# Design review: a minibinder against a Lactobacillaceae DUF559 domain-containing protein

Target sequence: MQEIELSERQQLIYSEIVWEAIGPQMMDVGLDALLISEDPNRKIPPRTERTKYEQMFHIMFPTLQQQVVFGTGKGGYEKYWSKKYTADFYDSKEKIDYEIDGPEHESGKHYLKDKIRDIALWQVYGISVCRYTNKQIDDMVKKRIIEVFPDEEVKKCRN

Starting binder, 76 residues: MRRRRRLSKEERKKILSFMIEYLEVRIPFLERILKIFRKDEKKDKDGTIKRRIKKIAFKIVYFSFQLAFLKRLLRQ

Folding the sequences together gives this model.
């Protein structure tokens, strides 16, 4: 509903974060096509398939571990519906799994599966799960920009 | 899985031109951002701005070399 307002220079910083989030993937596609053209058998390194918002979150919170795999143990498939679960971003000090969910996570099937996953991570590892929408991530990034790059023109202490 | 194929000369030129155009927009934008960050460097309380300055400066140099290389490939 309410939009977080950024100053002109803060908007430029936000634009840089967006470019950093999507630009390397675009260049990787072009580079892969050129390399395959030269040698069709060339092995291409794995590429991340993170969404724009996952990349923006990573850029602003770079110390969080990414794509951390947690096994559910013996009998885990039957008990927790999966042998393993992958955390988008993991804070090992606080034992928090930060999940960035797209709009499709409002279905009843996704809701139940997410609840079973959250239970598995809590029961097996003591990990708390925090889920964010894309809009929430966007707001968090903007708030982080305001925190790190505040406008303090009133003081004019550059000298 | 799609079978890999060689690119035509025209497809190769289009891909190279796209990558060049991206870098030609990206580099001046990064130079503008670097200028902003350097103005704020003295306000840096935990080194966040200094780390961003170093990363952006490196990106400008790296992309400038990459741009020159891609332009050389386009002329071949």
């Amino acid at each position: 509903m309410q939009e977080i307002e950024l100053s002109e220079r803060q908007q430029l910083i936000y634009s840089e974060i967006v470019w950093e989030a999507i630009g390397p993937q675009m260049m990787d596609v072009g580079l892969d096509a050129l390399l395959i053209s030269e040698d069709p058998n060339r092995k291409i390194p794995p590429r991340t398939e993170r969404t724009k918002y996952e990349q923006m979150f990573h850029i602003m919170f770079p110390t969080l571990q990414q794509q951390v795999v947690f096994g559910t143990g013996k009998g885990g498939y039957e008990k927790y519906w999966s042998k393993k679960y992958t955390a988008d971003f993991y804070d090992s000090k606080e034992k928090i799994d930060y999940e960035i969910d797209g709009p499709e996570h409002e279905s009843g099937k996704h809701y139940l599966k997410d609840k079973i996953r959250d239970i598995a991570l809590w029961q097996v590892y003591g990990i708390s799960v925090c889920r964010y929408t894309n809009k929430q991530i966007d707001d968090m990034v903007k708030k982080r920009i305001i925190e790190v790059f505040p406008d303090e023109e009133v003081k004019k202490c550059r000298n | 899985m799609r079978r890999r194929r060689r690119l035509s000369k025209e497809e190769r030129k289009k891909i190279l031109s796209f990558m060049i155009e991206y870098l030609e927009v990206r580099i001046p934008f990064l130079e503008r951002i670097l200028k902003i960050f350097r103005k704020d460097e003295k306000k840096d309380k935990d080194g966040t701005i200094k780390r961003r300055i170093k990363k952006i400066a490196f990106k400008i140099v790296y992309f400038s070399f990459q741009l020159a290389f891609l332009k050389r490939l386009l002329r071949q």

The site was largely helical. Binder helix 1 lay along a mostly hydrophobic stretch of the target, from L34 and M27 past W19 to I13 and L12. Binder helix 2 faced the target's acidic E16 and E20 and its loop residues V148 and F149, while the binder's N-terminal loop ran beside target S37.

All structures and binding outcomes here were computer predictions, with nothing measured. In each round, a script made replacements in the incumbent, the best design up to that point.

## Helix 1 and the start of helix 2

Following I15L+E21D+R32E+D40G in round 1, the complex showed impaired predicted binding. The variant could not be placed reliably, so its contacts were unknown. Previously, binder I15 had touched target G30 and L34, and binder R32 target L12. D40G removed the carboxylate that paired with target R9 and put flexible glycine in a helix, a plausible cost, though the four replacements could not be separated.

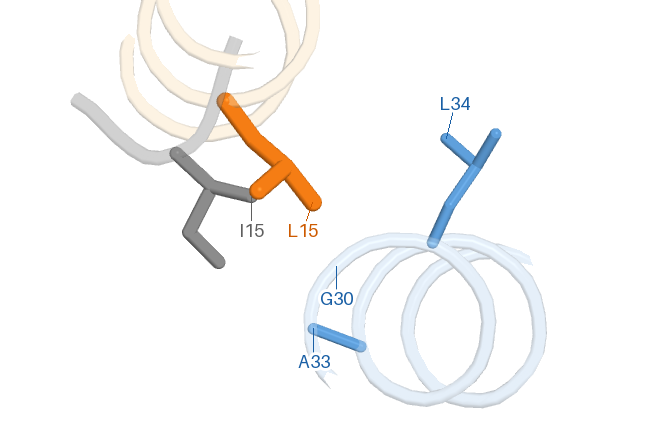
I15L near target G30, A33 and L34, with the old side chain gray, the new one orange and target residues blue. These views use one predicted model apiece and draw its polar contacts as dashes; only those that persist from model to model count as bonds in the text.

With T48W applied in round 2, predicted binding was greatly enhanced, and the variant became the incumbent. Threonine had rested against target V148. Tryptophan reached target M60, P62 and F149 and hydrogen-bonded to the backbone of target I59, while binder I36 also picked up target F149. The large indole probably covered a nonpolar patch that threonine was too small to span.

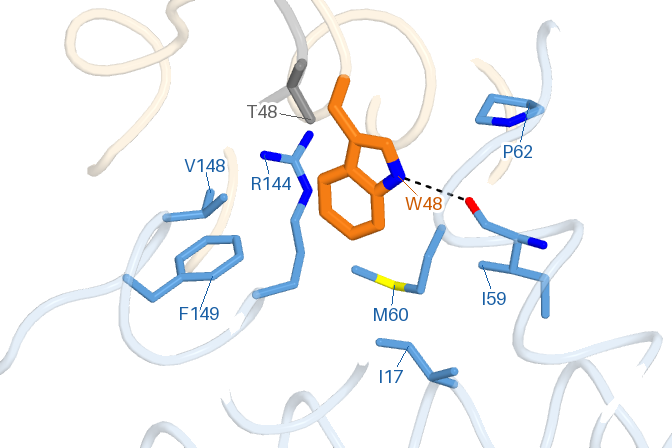
T48W among target I59, M60, P62, V148 and F149.

In round 3, the computed effect of R4Q+R6T+R32K+I33L on binding was negative. Binder K32 still met target L12, and binder L33 added target I13. Binder R4, however, had leaned on target I36 and hydrogen-bonded to the target backbone at P40 and R42, whereas glutamine only grazed P40. Losing that long hydrogen-bond donor may have loosened the loop, although several contacts along helix 1 also disappeared.

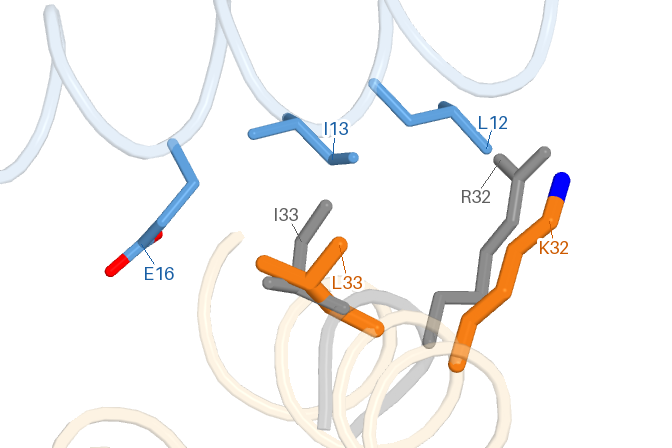
I33L and R32K beside target L12, I13 and E16.

After R2Y+Y22F+F37L+Q66L in round 4, predicted affinity was level with that of the incumbent, which stayed. Binder F22 kept target W19 and M27 but not M26, and binder L37 kept target F149 but not I13. Binder positions 2 and 66 made little or no contact either way. Gains elsewhere, including binder I56 against target E16, may have offset the losses.

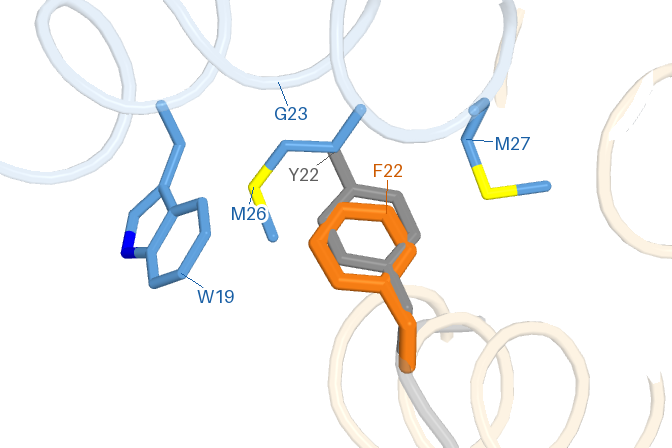
Y22F beside target W19, G23, M26 and M27.

The M19L+F29N+W48F+K59L variant of round 5 was predicted to perform far worse than the incumbent. No dependable bound arrangement emerged. Phenylalanine lacked the indole NH of binder W48, leucine could not keep binder K59's salt bridge to target E20, and asparagine replaced a ring lying on target L12, S15 and E16. Any of these could have contributed.

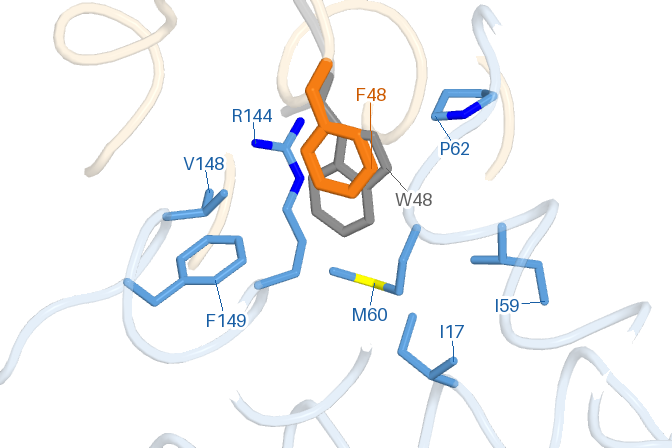
W48F among target I59, M60, P62 and F149.

## The N-terminal loop and the length of helix 1

Following R2P+L7F in round 6, modelled binding was impaired. Binder position 2 had no lasting contact before or after, and binder F7 added target A33 to leucine's contact with target S37. The contacts did not explain the decline.

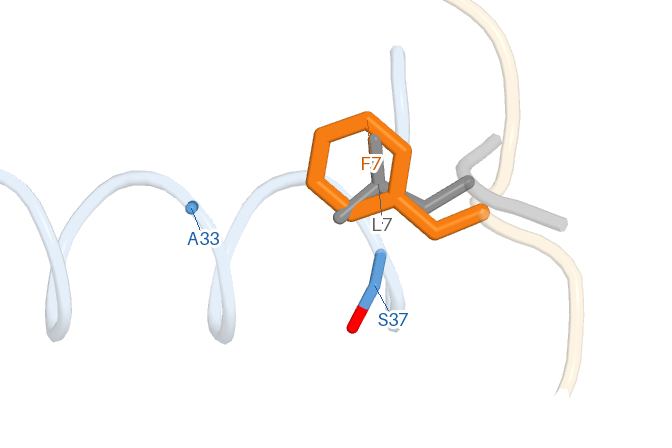
L7F next to target A33 and S37.

With M19L+F37Y applied in round 7, predicted binding was enhanced, and both replacements were carried forward. Binder L19 held target M27 and G30 but let go of L34, while binder Y37 met target I13 and F149 just as phenylalanine had. Binder I36 gained target L12, and binder R26 lost its salt bridge to target E16. Leucine's lower flexibility or tyrosine's added hydroxyl may have helped, but the contacts singled out neither.

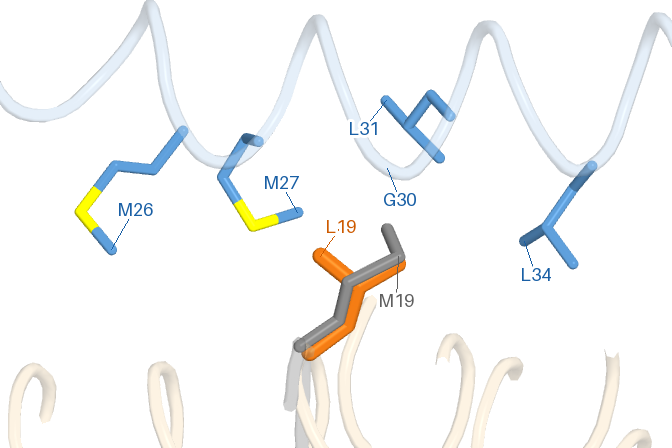
M19L among target M26, M27, G30, L31 and L34.

In round 8, the predicted effect of F29L+I36V was strongly negative. Binder F29 had covered target L12, S15, E16 and W19, while leucine only brushed L12 and W19. Binder I36 had reached target R9, L12, I13 and F149, while valine, one carbon smaller, kept only I13. Shrinking two side chains on the same helical face probably removed too much packing.

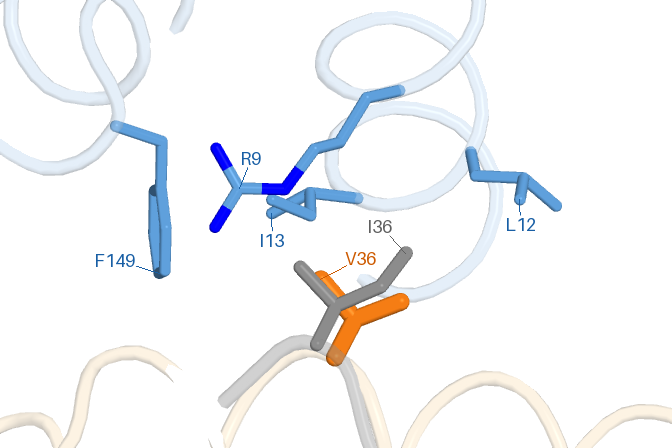
I36V among target R9, L12, I13 and F149.

After Y22L+K43E in round 9, the binder showed a loss in predicted affinity. Binder L22 touched target W19 and M27 but gave up tyrosine's contact with target M26 and its hydrogen bond to the target G23 backbone. Binder E43 formed a new salt bridge with target K155, which apparently did not make up for the missing aromatic side chain.

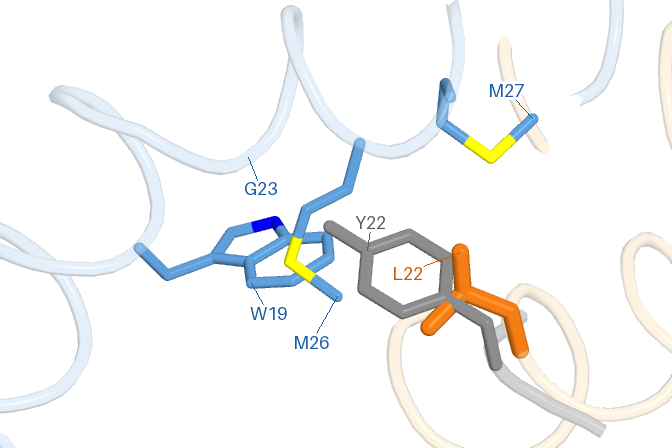
Y22L beside target W19, G23, M26 and M27.

The R4F+R6Q+Y37L+K59V variant of round 10 was computed to perform worse than the incumbent. The binder loop lost its hydrogen bonds to the target backbone at S37, P40 and R42, and binder L37 no longer reached target I13. Binder V59 made no steady contact where lysine had paired with target E20. Binder R26 regained its bridge to target E16, but every replaced position had lost something, so the cost may have been shared.

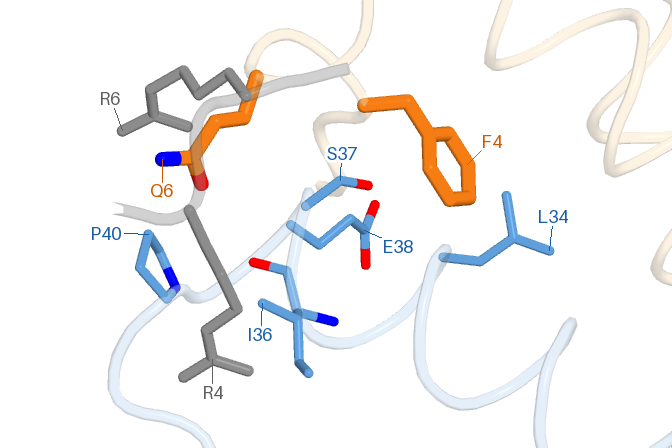
R4F and R6Q near target I36, S37, E38 and P40, with the old binder overlaid on the new pose.

Following I15L+I33A in round 11, the complex showed improved predicted binding, and the variant took over as incumbent. Binder L15 kept target L34 and traded target G30 for A33. The binder's new alanine at position 33 kept target E16 but shed L12 and I13. Meanwhile, binder W48 gained target I17 and binder I56 gained target E16. The smaller side chain may have let helix 2 settle closer, though neither replacement was tested alone.

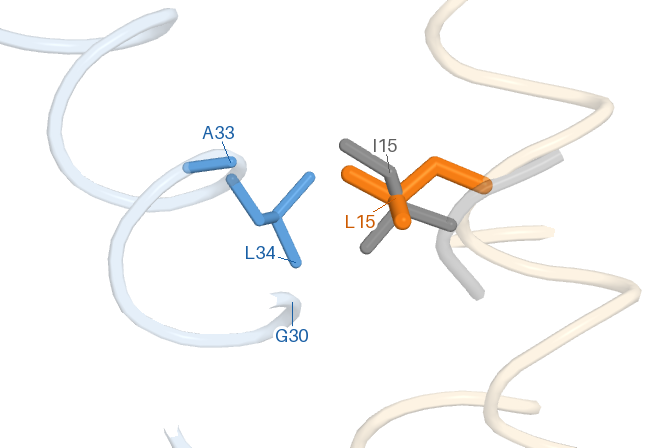
I15L near target G30, A33 and L34.

## The flanks of helix 1

With R26E applied in round 12, predicted binding was maintained, and the incumbent stayed. Arginine had lain against target W19, which glutamate scarcely reached. Tolerance of a charge reversal suggested that this contact contributed little.

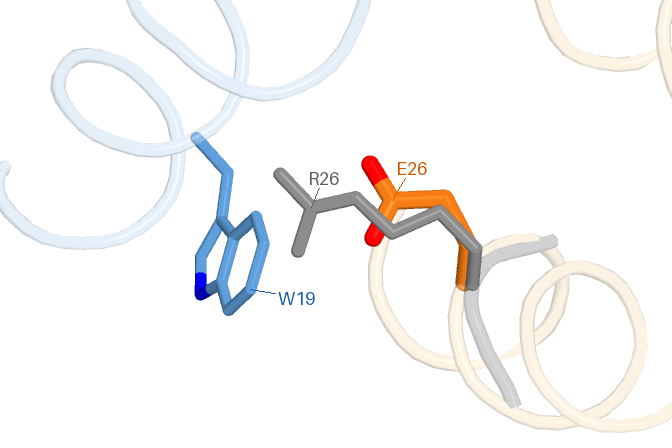
R26E beside target W19.

In round 13, the modelled effect of R26E+F29I was neutral, and neither was adopted. Binder E26 rested on target W19 this time. Binder I29 only skimmed target L12, where the ring had covered L12, S15 and E16, and the backbone of binder L7 gained a hydrogen bond to target S37. The ring appeared dispensable in this background.

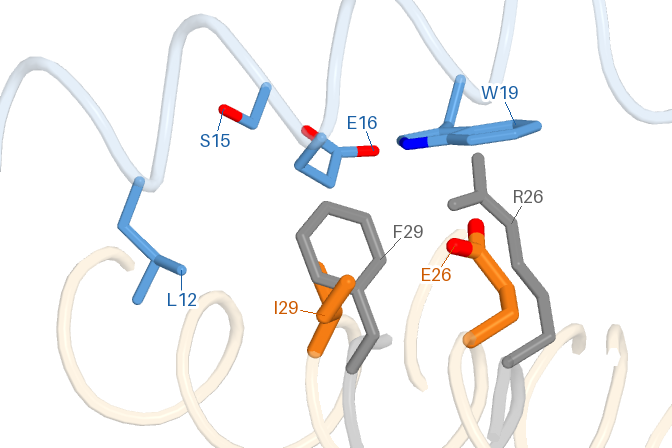
F29I and R26E along target L12, S15, E16 and W19.

After R12E in round 14, predicted affinity was about equal to the incumbent's, so arginine remained. Its salt bridge with target E38 gave way to a glancing contact with target L34. Either that ion pair was worth little, as is common near solvent, or a gained hydrogen bond between the binder L7 backbone and target S37 compensated.

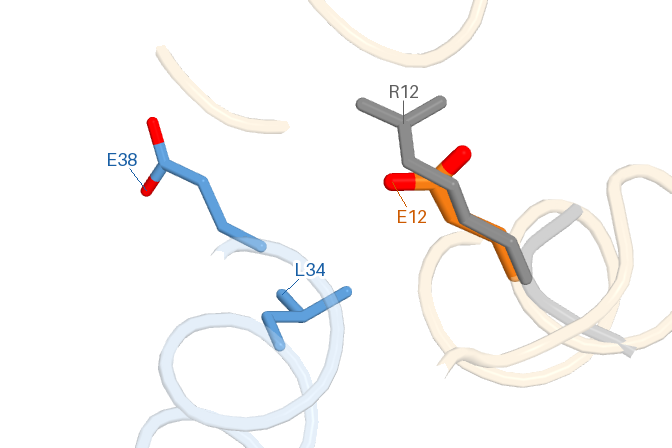
R12E near target L34 and E38.

## The two-helix face and its edges

The Y22F+K55R+K59L+Y62R variant of round 15 was predicted to perform better than the incumbent and replaced it. Binder F22 spread over target W19, G23, M26 and M27, where tyrosine had most recently met only M27. Binder R55 preserved a salt bridge to target E20, while binder L59 exchanged lysine's bridge for packing against that residue. Binder R62 paired with target D28, where tyrosine had lacked a steady partner.

Binder F63 and Q66 also gained target P24 and L31, respectively, although binder W48 and I49 left target F149. Broader engagement of helix 2 was a plausible explanation, with no single replacement isolated.

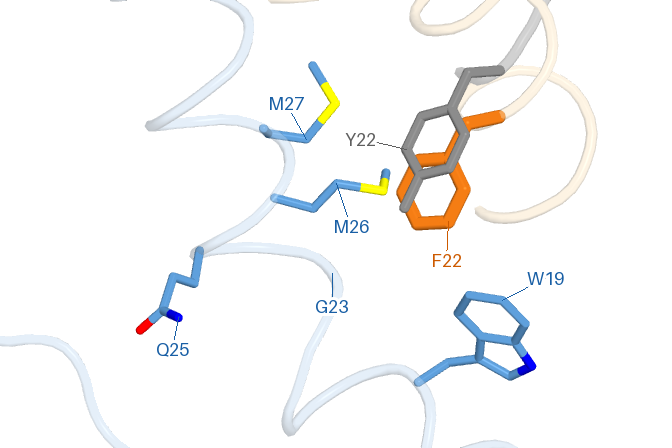
Y22F among target W19, G23, Q25, M26 and M27.

Following L23Q+Q66M in round 16, computed binding was impaired. Binder Q23 still touched target M27, but brought a polar amide to a nonpolar contact. Binder M66 kept target L31 and lost M27. The bridge from binder R62 to target D28 and the contact of binder F63 with target P24 also vanished, suggesting that helix 2 had shifted.

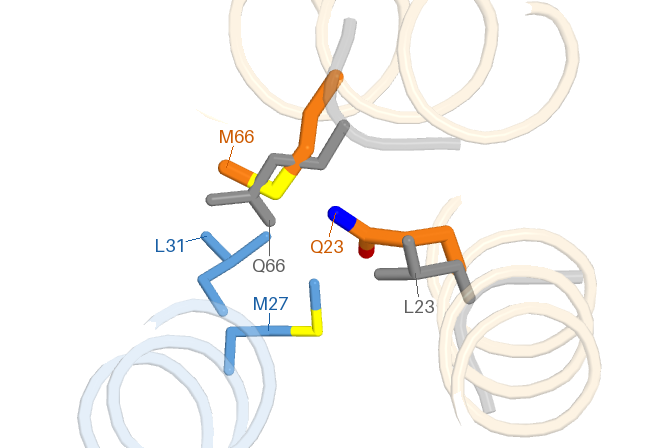
Q66M and L23Q beside target M27 and L31.

With R32I applied in round 17, binding was expected to be maintained, and the incumbent stood. Arginine had only grazed target L12, and isoleucine found no lasting partner, consistent with a position at the margin of the interface.

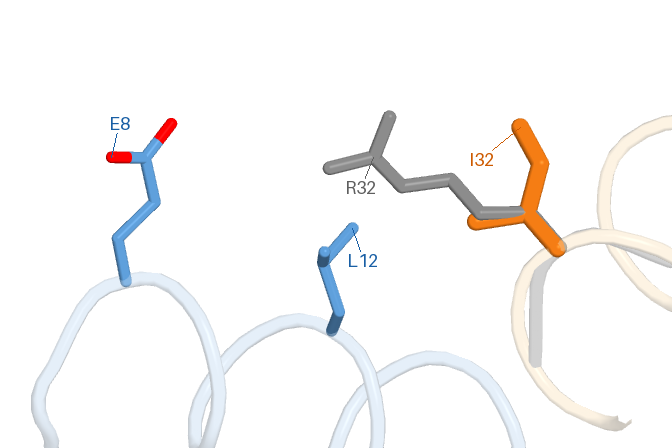
R32I near target E8 and L12.

In round 18, the predicted effect of R6K+F29L was neutral, and the pair was not kept. Binder K6, like arginine, just brushed target S37, and binder L29 retained only a faint contact with target L12. Binder R51 gained target T63, while binder D46 lost its bridge to target R144. Tolerance of F29L here pointed toward I36V, or the combination, as the problem in round 8, although the background had since changed.

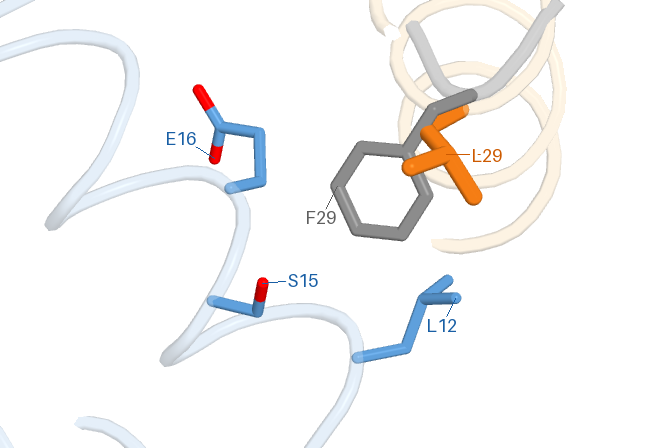
F29L beside target L12, S15 and E16.

## The interface as a whole

The best design came from round 15 and was predicted to bind far better than the start. It carried I15L+M19L+Y22F+I33A+F37Y+T48W+K55R+K59L+Y62R, and its interface was modelled with confidence.

Final binder: MRRRRRLSKEERKKLLSFLIEFLEVRIPFLERALKIYRKDEKKDKDGWIKRRIKRIAFLIVRFSFQLAFLKRLLRQ

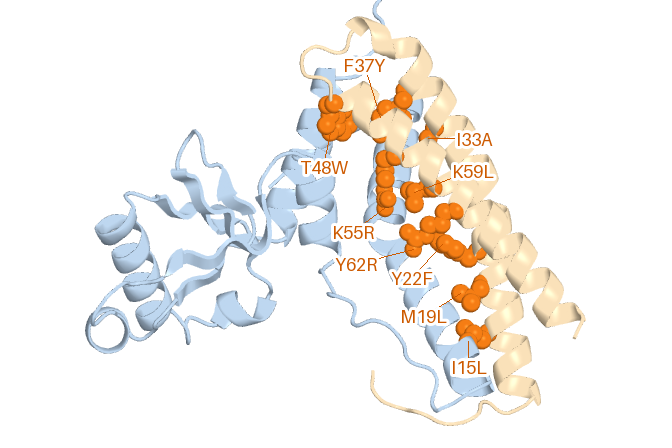
The final complex, with the target pale blue, the binder pale orange and side chains that differ from the start as orange spheres.

The predictions most clearly favored tryptophan at binder position 48, packed against target M60 and P62 and hydrogen-bonded to the nearby backbone. This was the only gain traced to a single replacement, so the other preferences were less certain.

Along helix 1, they favored leucines at binder positions 15, 19 and 23 against the target surface from M27 to L34, and an aromatic ring at 22 over target W19 to M27. Further along, the preferred binder had a small alanine at 33, then isoleucine at 36 and tyrosine at 37 against target I13 and F149. On helix 2, arginines at binder positions 52, 55 and 62 matched the target's acidic E16, E20 and D28, with leucine acceptable at 59 in that setting.

Binder positions 12, 26 and 32 tolerated change, as did 29 in later backgrounds. The predictions argued against combinations that removed binder R4 or D40, shrank 29 and 36 together, took the ring from 22, made 23 polar or gave up W48.